# Fitting a minibinder to the valyl-tRNA synthetase modifier

The binder covers a mostly helical surface of the valyl-tRNA synthetase modifier, where aliphatic and aromatic side chains form a patch bordered by charged residues and a short loop. The 77-residue minibinder lays its third helix across this patch, with its other helices touching the edges.

Target sequence: MQKIALVLSLLLISGANASGDNMEESLKIAKSFCSTNAECIDILSLQLDGAYEDGVRASKSKSEWNVLINRKTKQLNNLCDKAPNTEICFDYRNRLLEQYMRGLTN

Starting binder: NVYSREEVAASLAVMRKFSTAMKDGTKSEGIKDYADFVFELIDDAQQTLADGDDVDDFDFEFAFFAFGYLLIATANQ

The predicted pose of the binder on its target:
């Protein structure tokens, strides 16, 4: 639990400052997917916050937002192709894209 | 690149370890199949690093997101 969260949190150090405001939202979203599984909650909250921070970083580029959103959508396109529960997987994919767009528009 | 080679390599190793545990611990064929999809992504990225190339941030992030869904599926089985 702590060990995986520590290793994966290194991903956030290389490119972004964690946002306290967005981390609270990310935890709420993670709980909706993970129920009471603490490890799932910890990792998903980091992933959702990471998507938000990716958006913040992208907002500083010279690229237009529609180009950036289209690239992110294409990146996530095949995430659910082999998912055993496609409805939940689509919801997760949609929440990742929403966090990215929230970061873009910060 | 947002992620250093060291960060990517460490993250791939952790994701492989946990994905192995999830695959071995489930009776769901759907979850086993998705874990194998995650393994393919991890294998490709680890091979890229072994070849002396950098893993594209988009490819690494996709592997990370796929690992995230594997966690969700495992938690909800």

All structures and binding outcomes here are computational estimates, with no measurement behind them. Each step mutates the template, meaning the best design so far, and is compared with it.

## The N-terminal loop and the face of helix 3

Step 1 is Val2→Leu + Gly68→Tyr. In the binder's N-terminal loop, Val2 rests against target Arg57, while Gly68 in helix 3 grazes target Leu44, Gln47 and Tyr92. The pair ranks far worse, and no reliable bound arrangement emerges. A tyrosine probably cannot fit where glycine lies so close to the target, though neither mutation is tested alone.

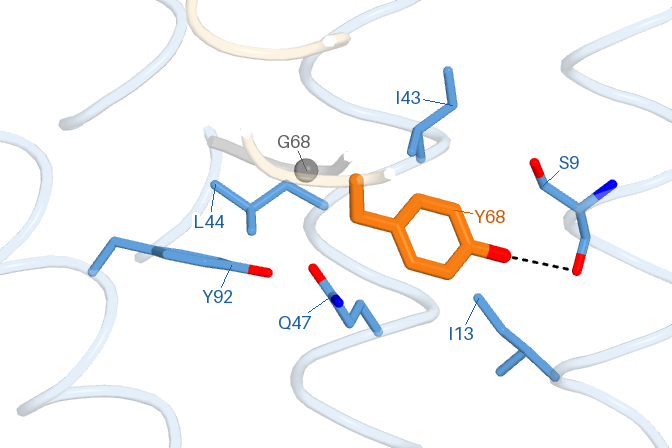
Gly68→Tyr near target Leu44, Gln47 and Tyr92, with the old side chain gray, the new one orange and target residues blue. These views use one predicted model apiece and draw its polar contacts as dashes; the description keeps to bonds found in a majority of the models.

Step 2, Glu61→Asn, replaces a helix 3 residue that forms a salt bridge with target Lys72 and a hydrogen bond with Gln75, but sits near the like-charged Asp54. Predicted binding is sharply reduced. The asparagine hydrogen-bonds to target Asp54 instead, which in this template apparently cannot make up for the lost partners.

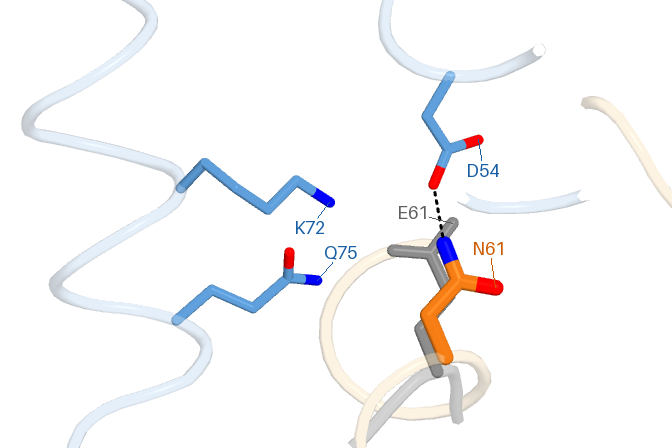
Glu61→Asn with target Asp54, Lys72 and Gln75.

Step 3 combines Tyr3→Thr + Phe58→Trp. Loop residue Tyr3 brushes target Ser14, Asp54 and Arg57. Phe58, in helix 3, lies against target Arg71 and Gln75, with a backbone hydrogen bond to the latter. The variant ranks worse. Threonine only skims Ser14, and tryptophan meets target Lys72 and Gln75 without that bond. Either mutation could be responsible.

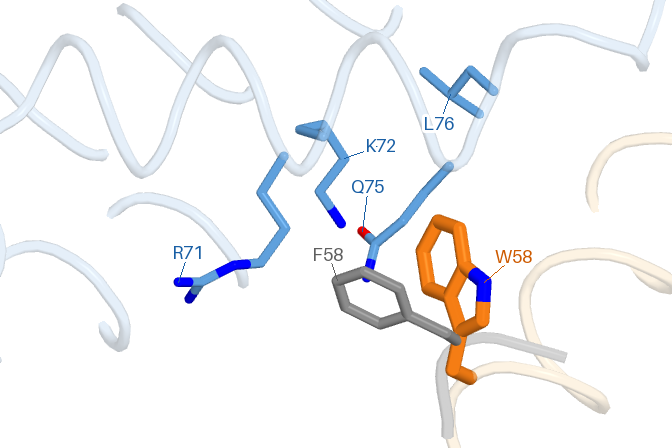
Phe58→Trp beside target Arg71, Lys72 and Gln75.

Step 4 changes the same lightly engaged loop residue alone, with Tyr3→Asp. This is expected to reduce affinity. Aspartate hydrogen-bonds to the backbone of target Lys3, but a negative charge may be unwelcome in the neighborhood of target Asp54.

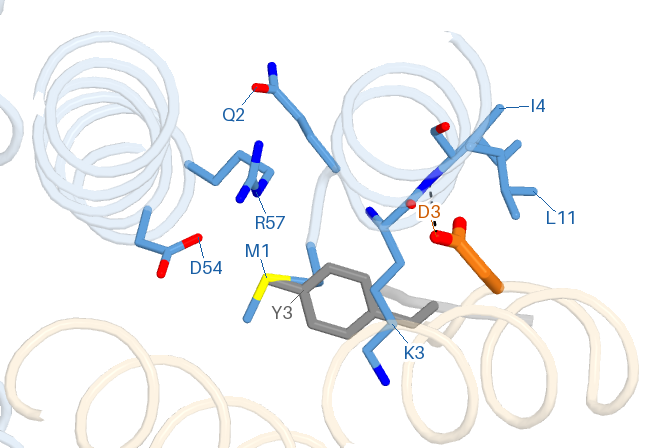
Tyr3→Asp with target Lys3, Asp54 and Arg57.

In step 5, Ala66→Glu alters a helix 3 residue that just reaches target Leu79. It is predicted to weaken binding greatly, and the complex can no longer be modelled with confidence. A long, charged side chain is probably hard to bury beside leucine.

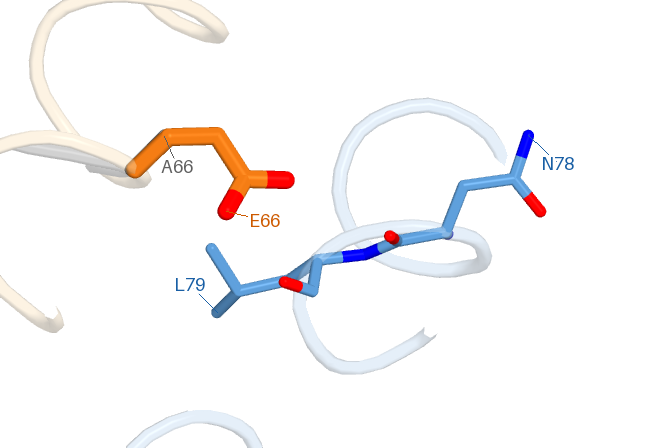
Ala66→Glu next to target Asn78 and Leu79.

## The flanking helices and the rim

Step 6 makes Gly30→Asp + Glu40→Trp in helix 2, where the original residues lightly touch target Pro84 and Lys82, respectively. It ranks worse. Binder Asp30 and Ile31 settle against Pro84, but Trp40 finds no lasting partner and binder Phe37 loses Lys82. The exchange seems unfavorable, although the two mutations cannot be separated.

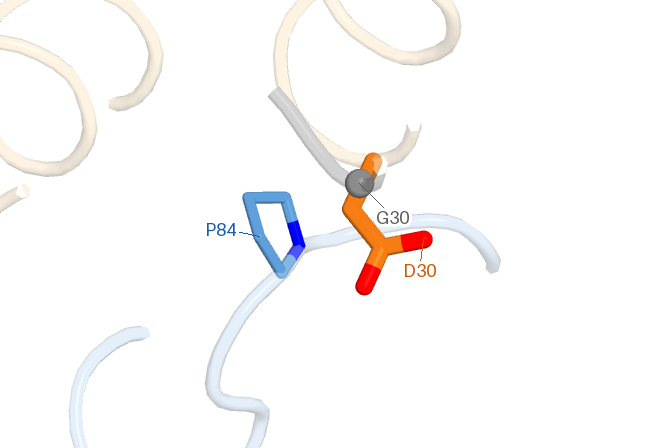
Gly30→Asp beside target Pro84.

Step 7 is Val14→Leu + Phe58→Gln. Val14, in helix 1, contacts target Ile4 and Val7, and Phe58 contacts target Arg71 and Gln75. Predicted binding is reduced. Leucine shifts to target Leu6, while glutamine keeps both the packing and the backbone hydrogen bond at Gln75. The longer leucine may disturb the fit against the target's N-terminal segment.

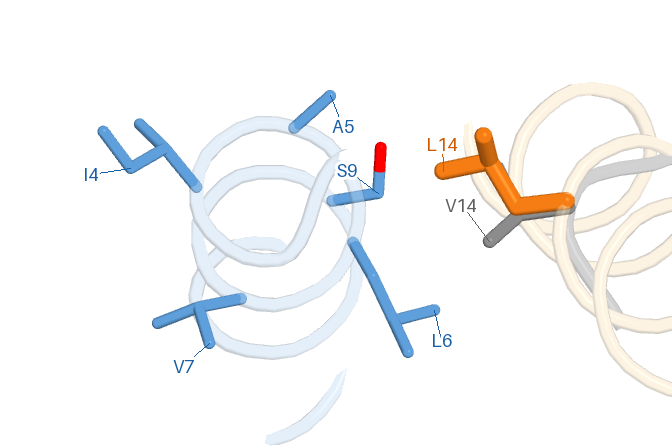
Val14→Leu among target Ile4, Leu6 and Val7.

Step 8 pairs Phe58→Gln + Ile72→Met. Phe58 again starts on target Arg71 and Gln75, and Ile72, farther along helix 3, nestles among target Phe33, Leu44 and Tyr92. The design ranks worse. Glutamine holds Gln75, and methionine keeps isoleucine's partners while adding target Cys40 and Ile88. Its extra reach may not repay the cost of ordering a flexible side chain.

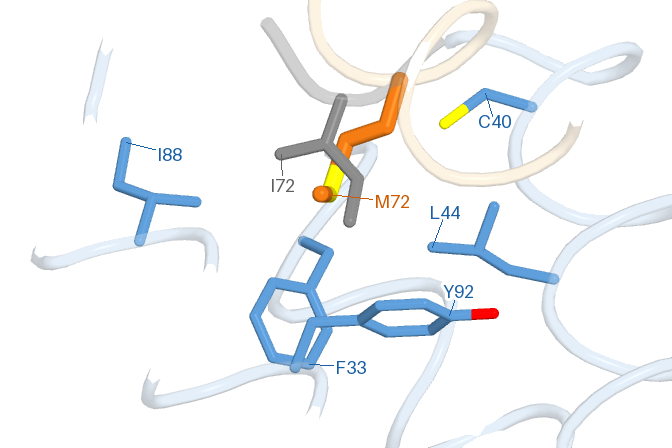
Ile72→Met with target Phe33, Cys40, Leu44, Ile88 and Tyr92.

Step 9 isolates Phe58→Gln, removing the ring that lies on target Arg71 and Gln75. Predicted binding is essentially unchanged, so the template stays. Glutamine retains the Gln75 contacts, and the ring appears dispensable. This points to Val14→Leu and Ile72→Met as the likelier liabilities in the previous two steps.

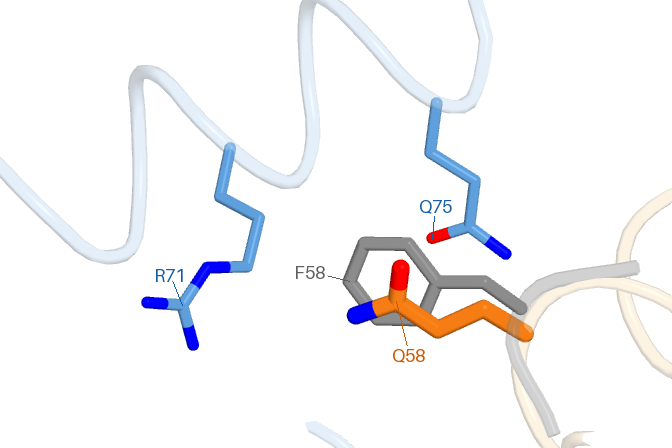
Phe58→Gln beside target Arg71 and Gln75.

Step 10 introduces Glu7→Ser + Gly30→Trp. Glu7, in helix 1, hydrogen-bonds to target Ser14, and Gly30 skims target Pro84. The pair is predicted to weaken binding. Serine meets target Leu11 and tryptophan covers Pro84, but the Ser14 bond disappears, as do the links from binder Glu61 to target Lys72 and Gln75. These polar losses may outweigh the added packing.

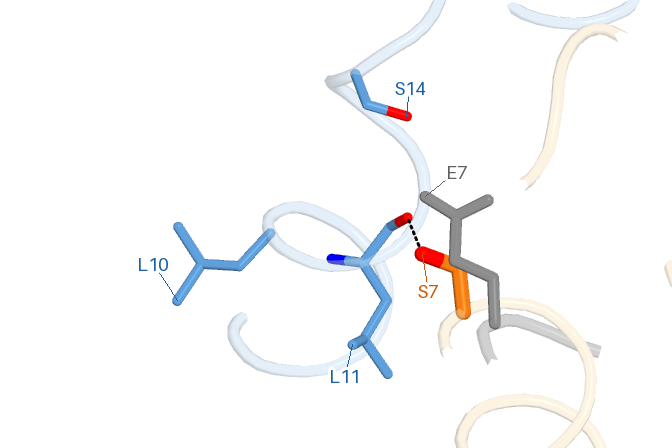
Glu7→Ser near target Leu10, Leu11 and Ser14.

Step 11, Tyr3→Glu + Glu61→Leu, replaces both the tyrosine that brushes target Ser14, Asp54 and Arg57 and the glutamate paired with target Lys72 and Gln75. It ranks worse. Binder Glu3 lies against target Leu11, while Leu61 only grazes Asp54 and Arg57. Leucine cannot supply the old polar bonds, but an acid at position 3 has already fared poorly alone, so either may contribute.

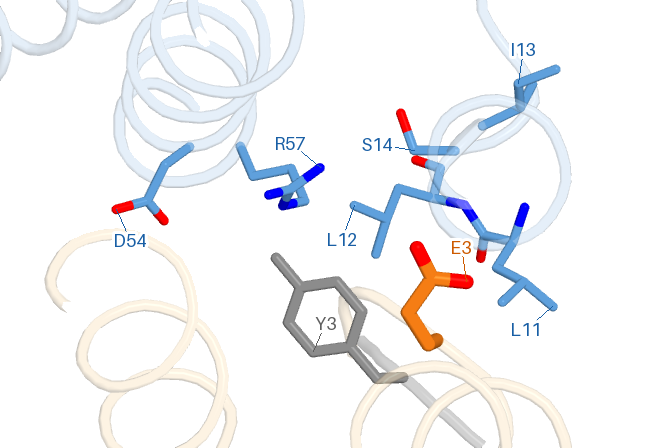
Tyr3→Glu with target Leu11, Ser14, Asp54 and Arg57.

## The middle of helix 3

Step 12 is Phe65→Ala, at a position whose ring presses against target Leu76 and Leu96. Predicted binding is improved, and this becomes the template. Those leucine contacts go, and Ala65 makes a backbone hydrogen bond to target Tyr92. The ring may have been too bulky for the helix to seat comfortably, despite its hydrophobic partners.

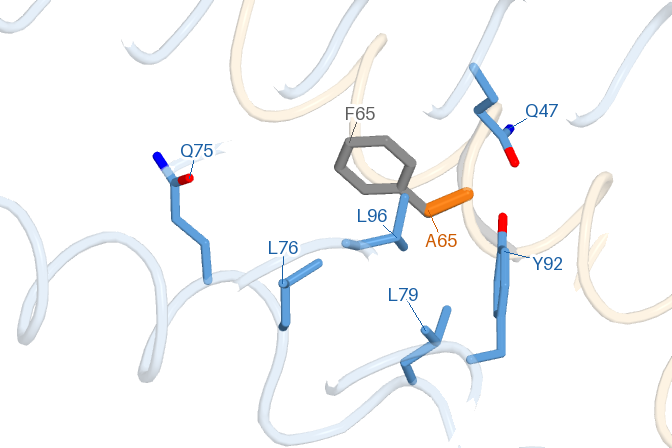
Phe65→Ala among target Leu76, Tyr92 and Leu96.

Step 13 adds Leu71→Ala, where leucine leans on target Ile43. The mutation is expected to enhance affinity and is carried forward with Ala65. Alanine touches target Cys40 as well as Ile43, which suggests that a short, helix-favoring side chain allows a closer approach.

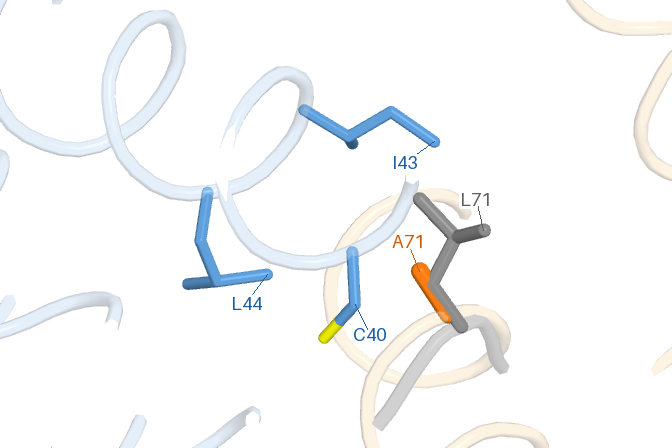
Leu71→Ala beside target Cys40, Ile43 and Leu44.

Step 14 tries Glu61→Asn on this template, where glutamate engages target Lys72 and Gln75 and remains near Asp54. It ranks about the same and is not kept. Asparagine hydrogen-bonds to Asp54 as in step 2, so the local contacts do not explain the different outcome. Perhaps the two alanines make the fit less dependent on the glutamate.

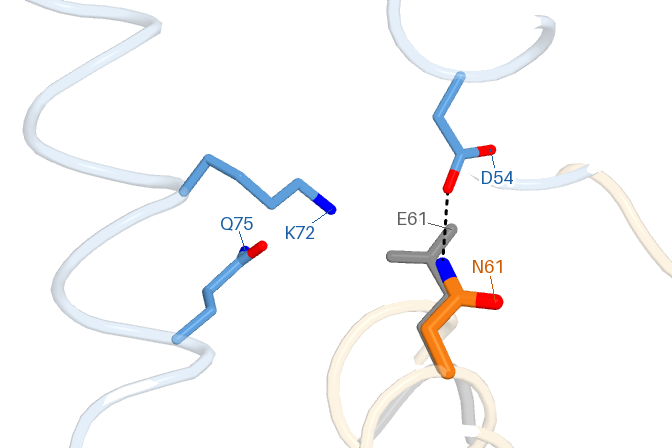
Glu61→Asn near target Asp54, Lys72 and Gln75.

In step 15, Phe62→Ser removes a ring that spans target Leu76, Asn78 and Leu79. Predicted binding is reduced. Serine hydrogen-bonds to the backbone of target Gln75, while binder Phe58 and Glu61 lose their bonds to that residue. A small hydroxyl group is probably a poor substitute for nonpolar cover over the leucines.

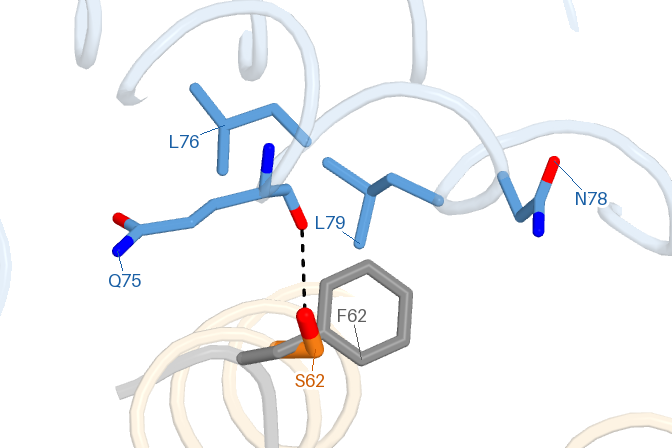
Phe62→Ser with target Gln75, Leu76, Asn78 and Leu79.

## The charged edges and the adjoining helix face

Step 16, Val2→Ser, changes the loop residue resting on target Arg57. Predicted binding is about unchanged, and the template keeps valine. Serine scarcely reaches Arg57, while binder Tyr3 and Ser11 pick up target Ile13. The valine contact seems minor or readily compensated.

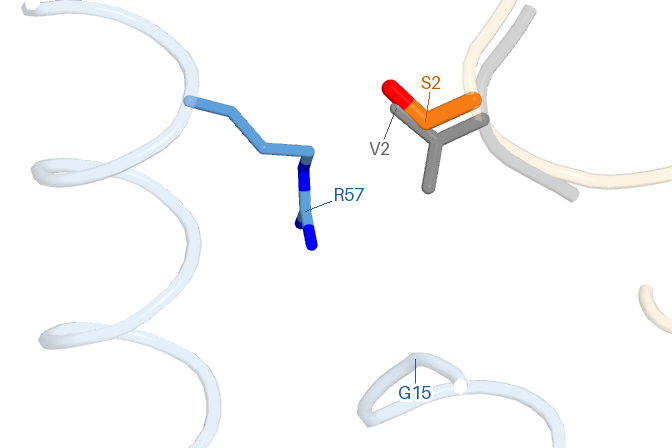
Val2→Ser near target Gly15 and Arg57.

Step 17 is Phe18→Lys + Phe64→Gly. In this template, Phe18 of helix 1 contacts target Ile4 and Ile43. Phe64 of helix 3 contacts target Leu8 and Gln47, with a backbone hydrogen bond to the latter. The pair ranks better and becomes the template. Lys18 forms a salt bridge with target Glu39, Gly64 lightly touches target Gln47 and Tyr92, and binder Ala65 gains a backbone hydrogen bond to Gln47. Charge pairing and reduced crowding are both plausible, but neither mutation can be credited alone.

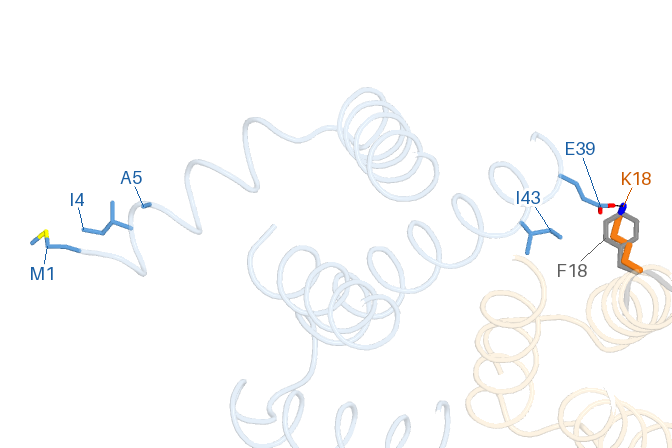
Phe18→Lys with target Ile4, Glu39 and Ile43.

Step 18 makes Ala71→Thr, where alanine sits against target Cys40 and Ile43. The ranking hardly moves, so alanine stays. Threonine keeps both partners, suggesting there is room for a small branched side chain, though leucine fits less well.

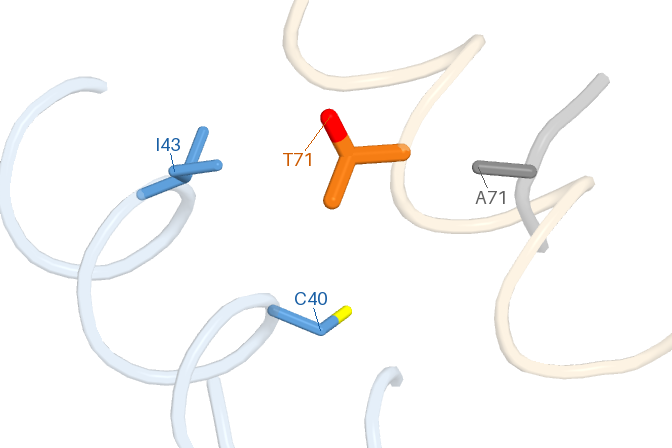
Ala71→Thr beside target Cys40 and Ile43.

Step 19 applies Glu61→Asn to a template in which glutamate lies near target Asp54 without bonding to Lys72 or Gln75. Predicted binding is effectively unchanged, and the mutation is not retained. Asparagine only brushes target Gln47 and Asp54. There is no salt bridge left to lose here, and removing the like charge apparently gains little.

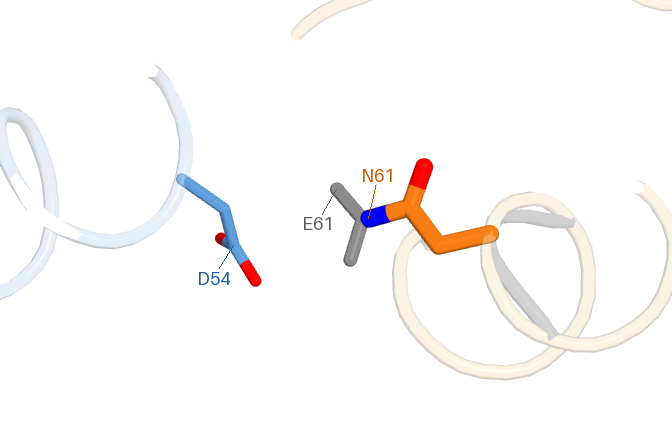
Glu61→Asn near target Asp54, with the old binder overlaid on the new pose.

## The whole interface

The best design carries Phe18→Lys + Phe64→Gly + Phe65→Ala + Leu71→Ala. It ranks far better than the start, and its interface is predicted with confidence.

Final binder: NVYSREEVAASLAVMRKKSTAMKDGTKSEGIKDYADFVFELIDDAQQTLADGDDVDDFDFEFAGAAFGYLAIATANQ

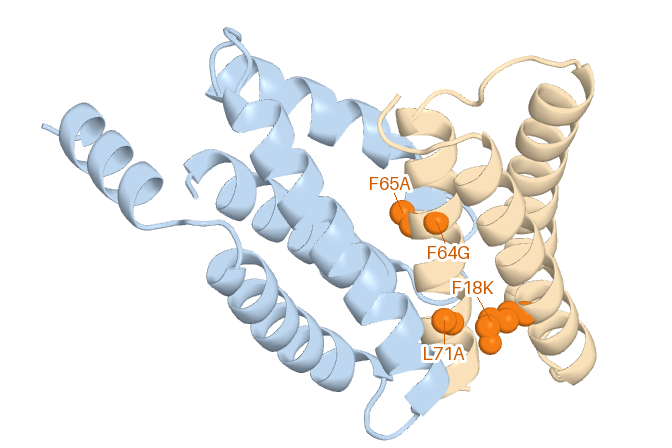
The final complex, with the target pale blue, the binder pale orange and side chains that differ from the start as orange spheres.

The predictions favor a third helix that mixes large anchors with small residues. On the binder, that means an aromatic ring at 62 over target Leu76 and Leu79, alanine at 65, alanine or threonine at 71, and probably isoleucine over methionine at 72. Binder Lys18, facing target Glu39, is favored together with Gly64. Binder Tyr34 and Tyr69 hold the loop around target Pro84, and Phe37, Phe67, Ala75 and Asn76 also keep their modelled contacts, though no step tests them.

Binder position 58 tolerates glutamine and position 2 tolerates serine, while 61 accepts asparagine only in templates that already carry Ala65 and Ala71. The predictions argue against glutamate at 66, an acid at 3, serine at 62 and, less certainly, bulk at 68 or leucine at 14. Overall, they favor side chains sized to let helix 3 lie close to the target, even when a larger residue would offer additional contacts.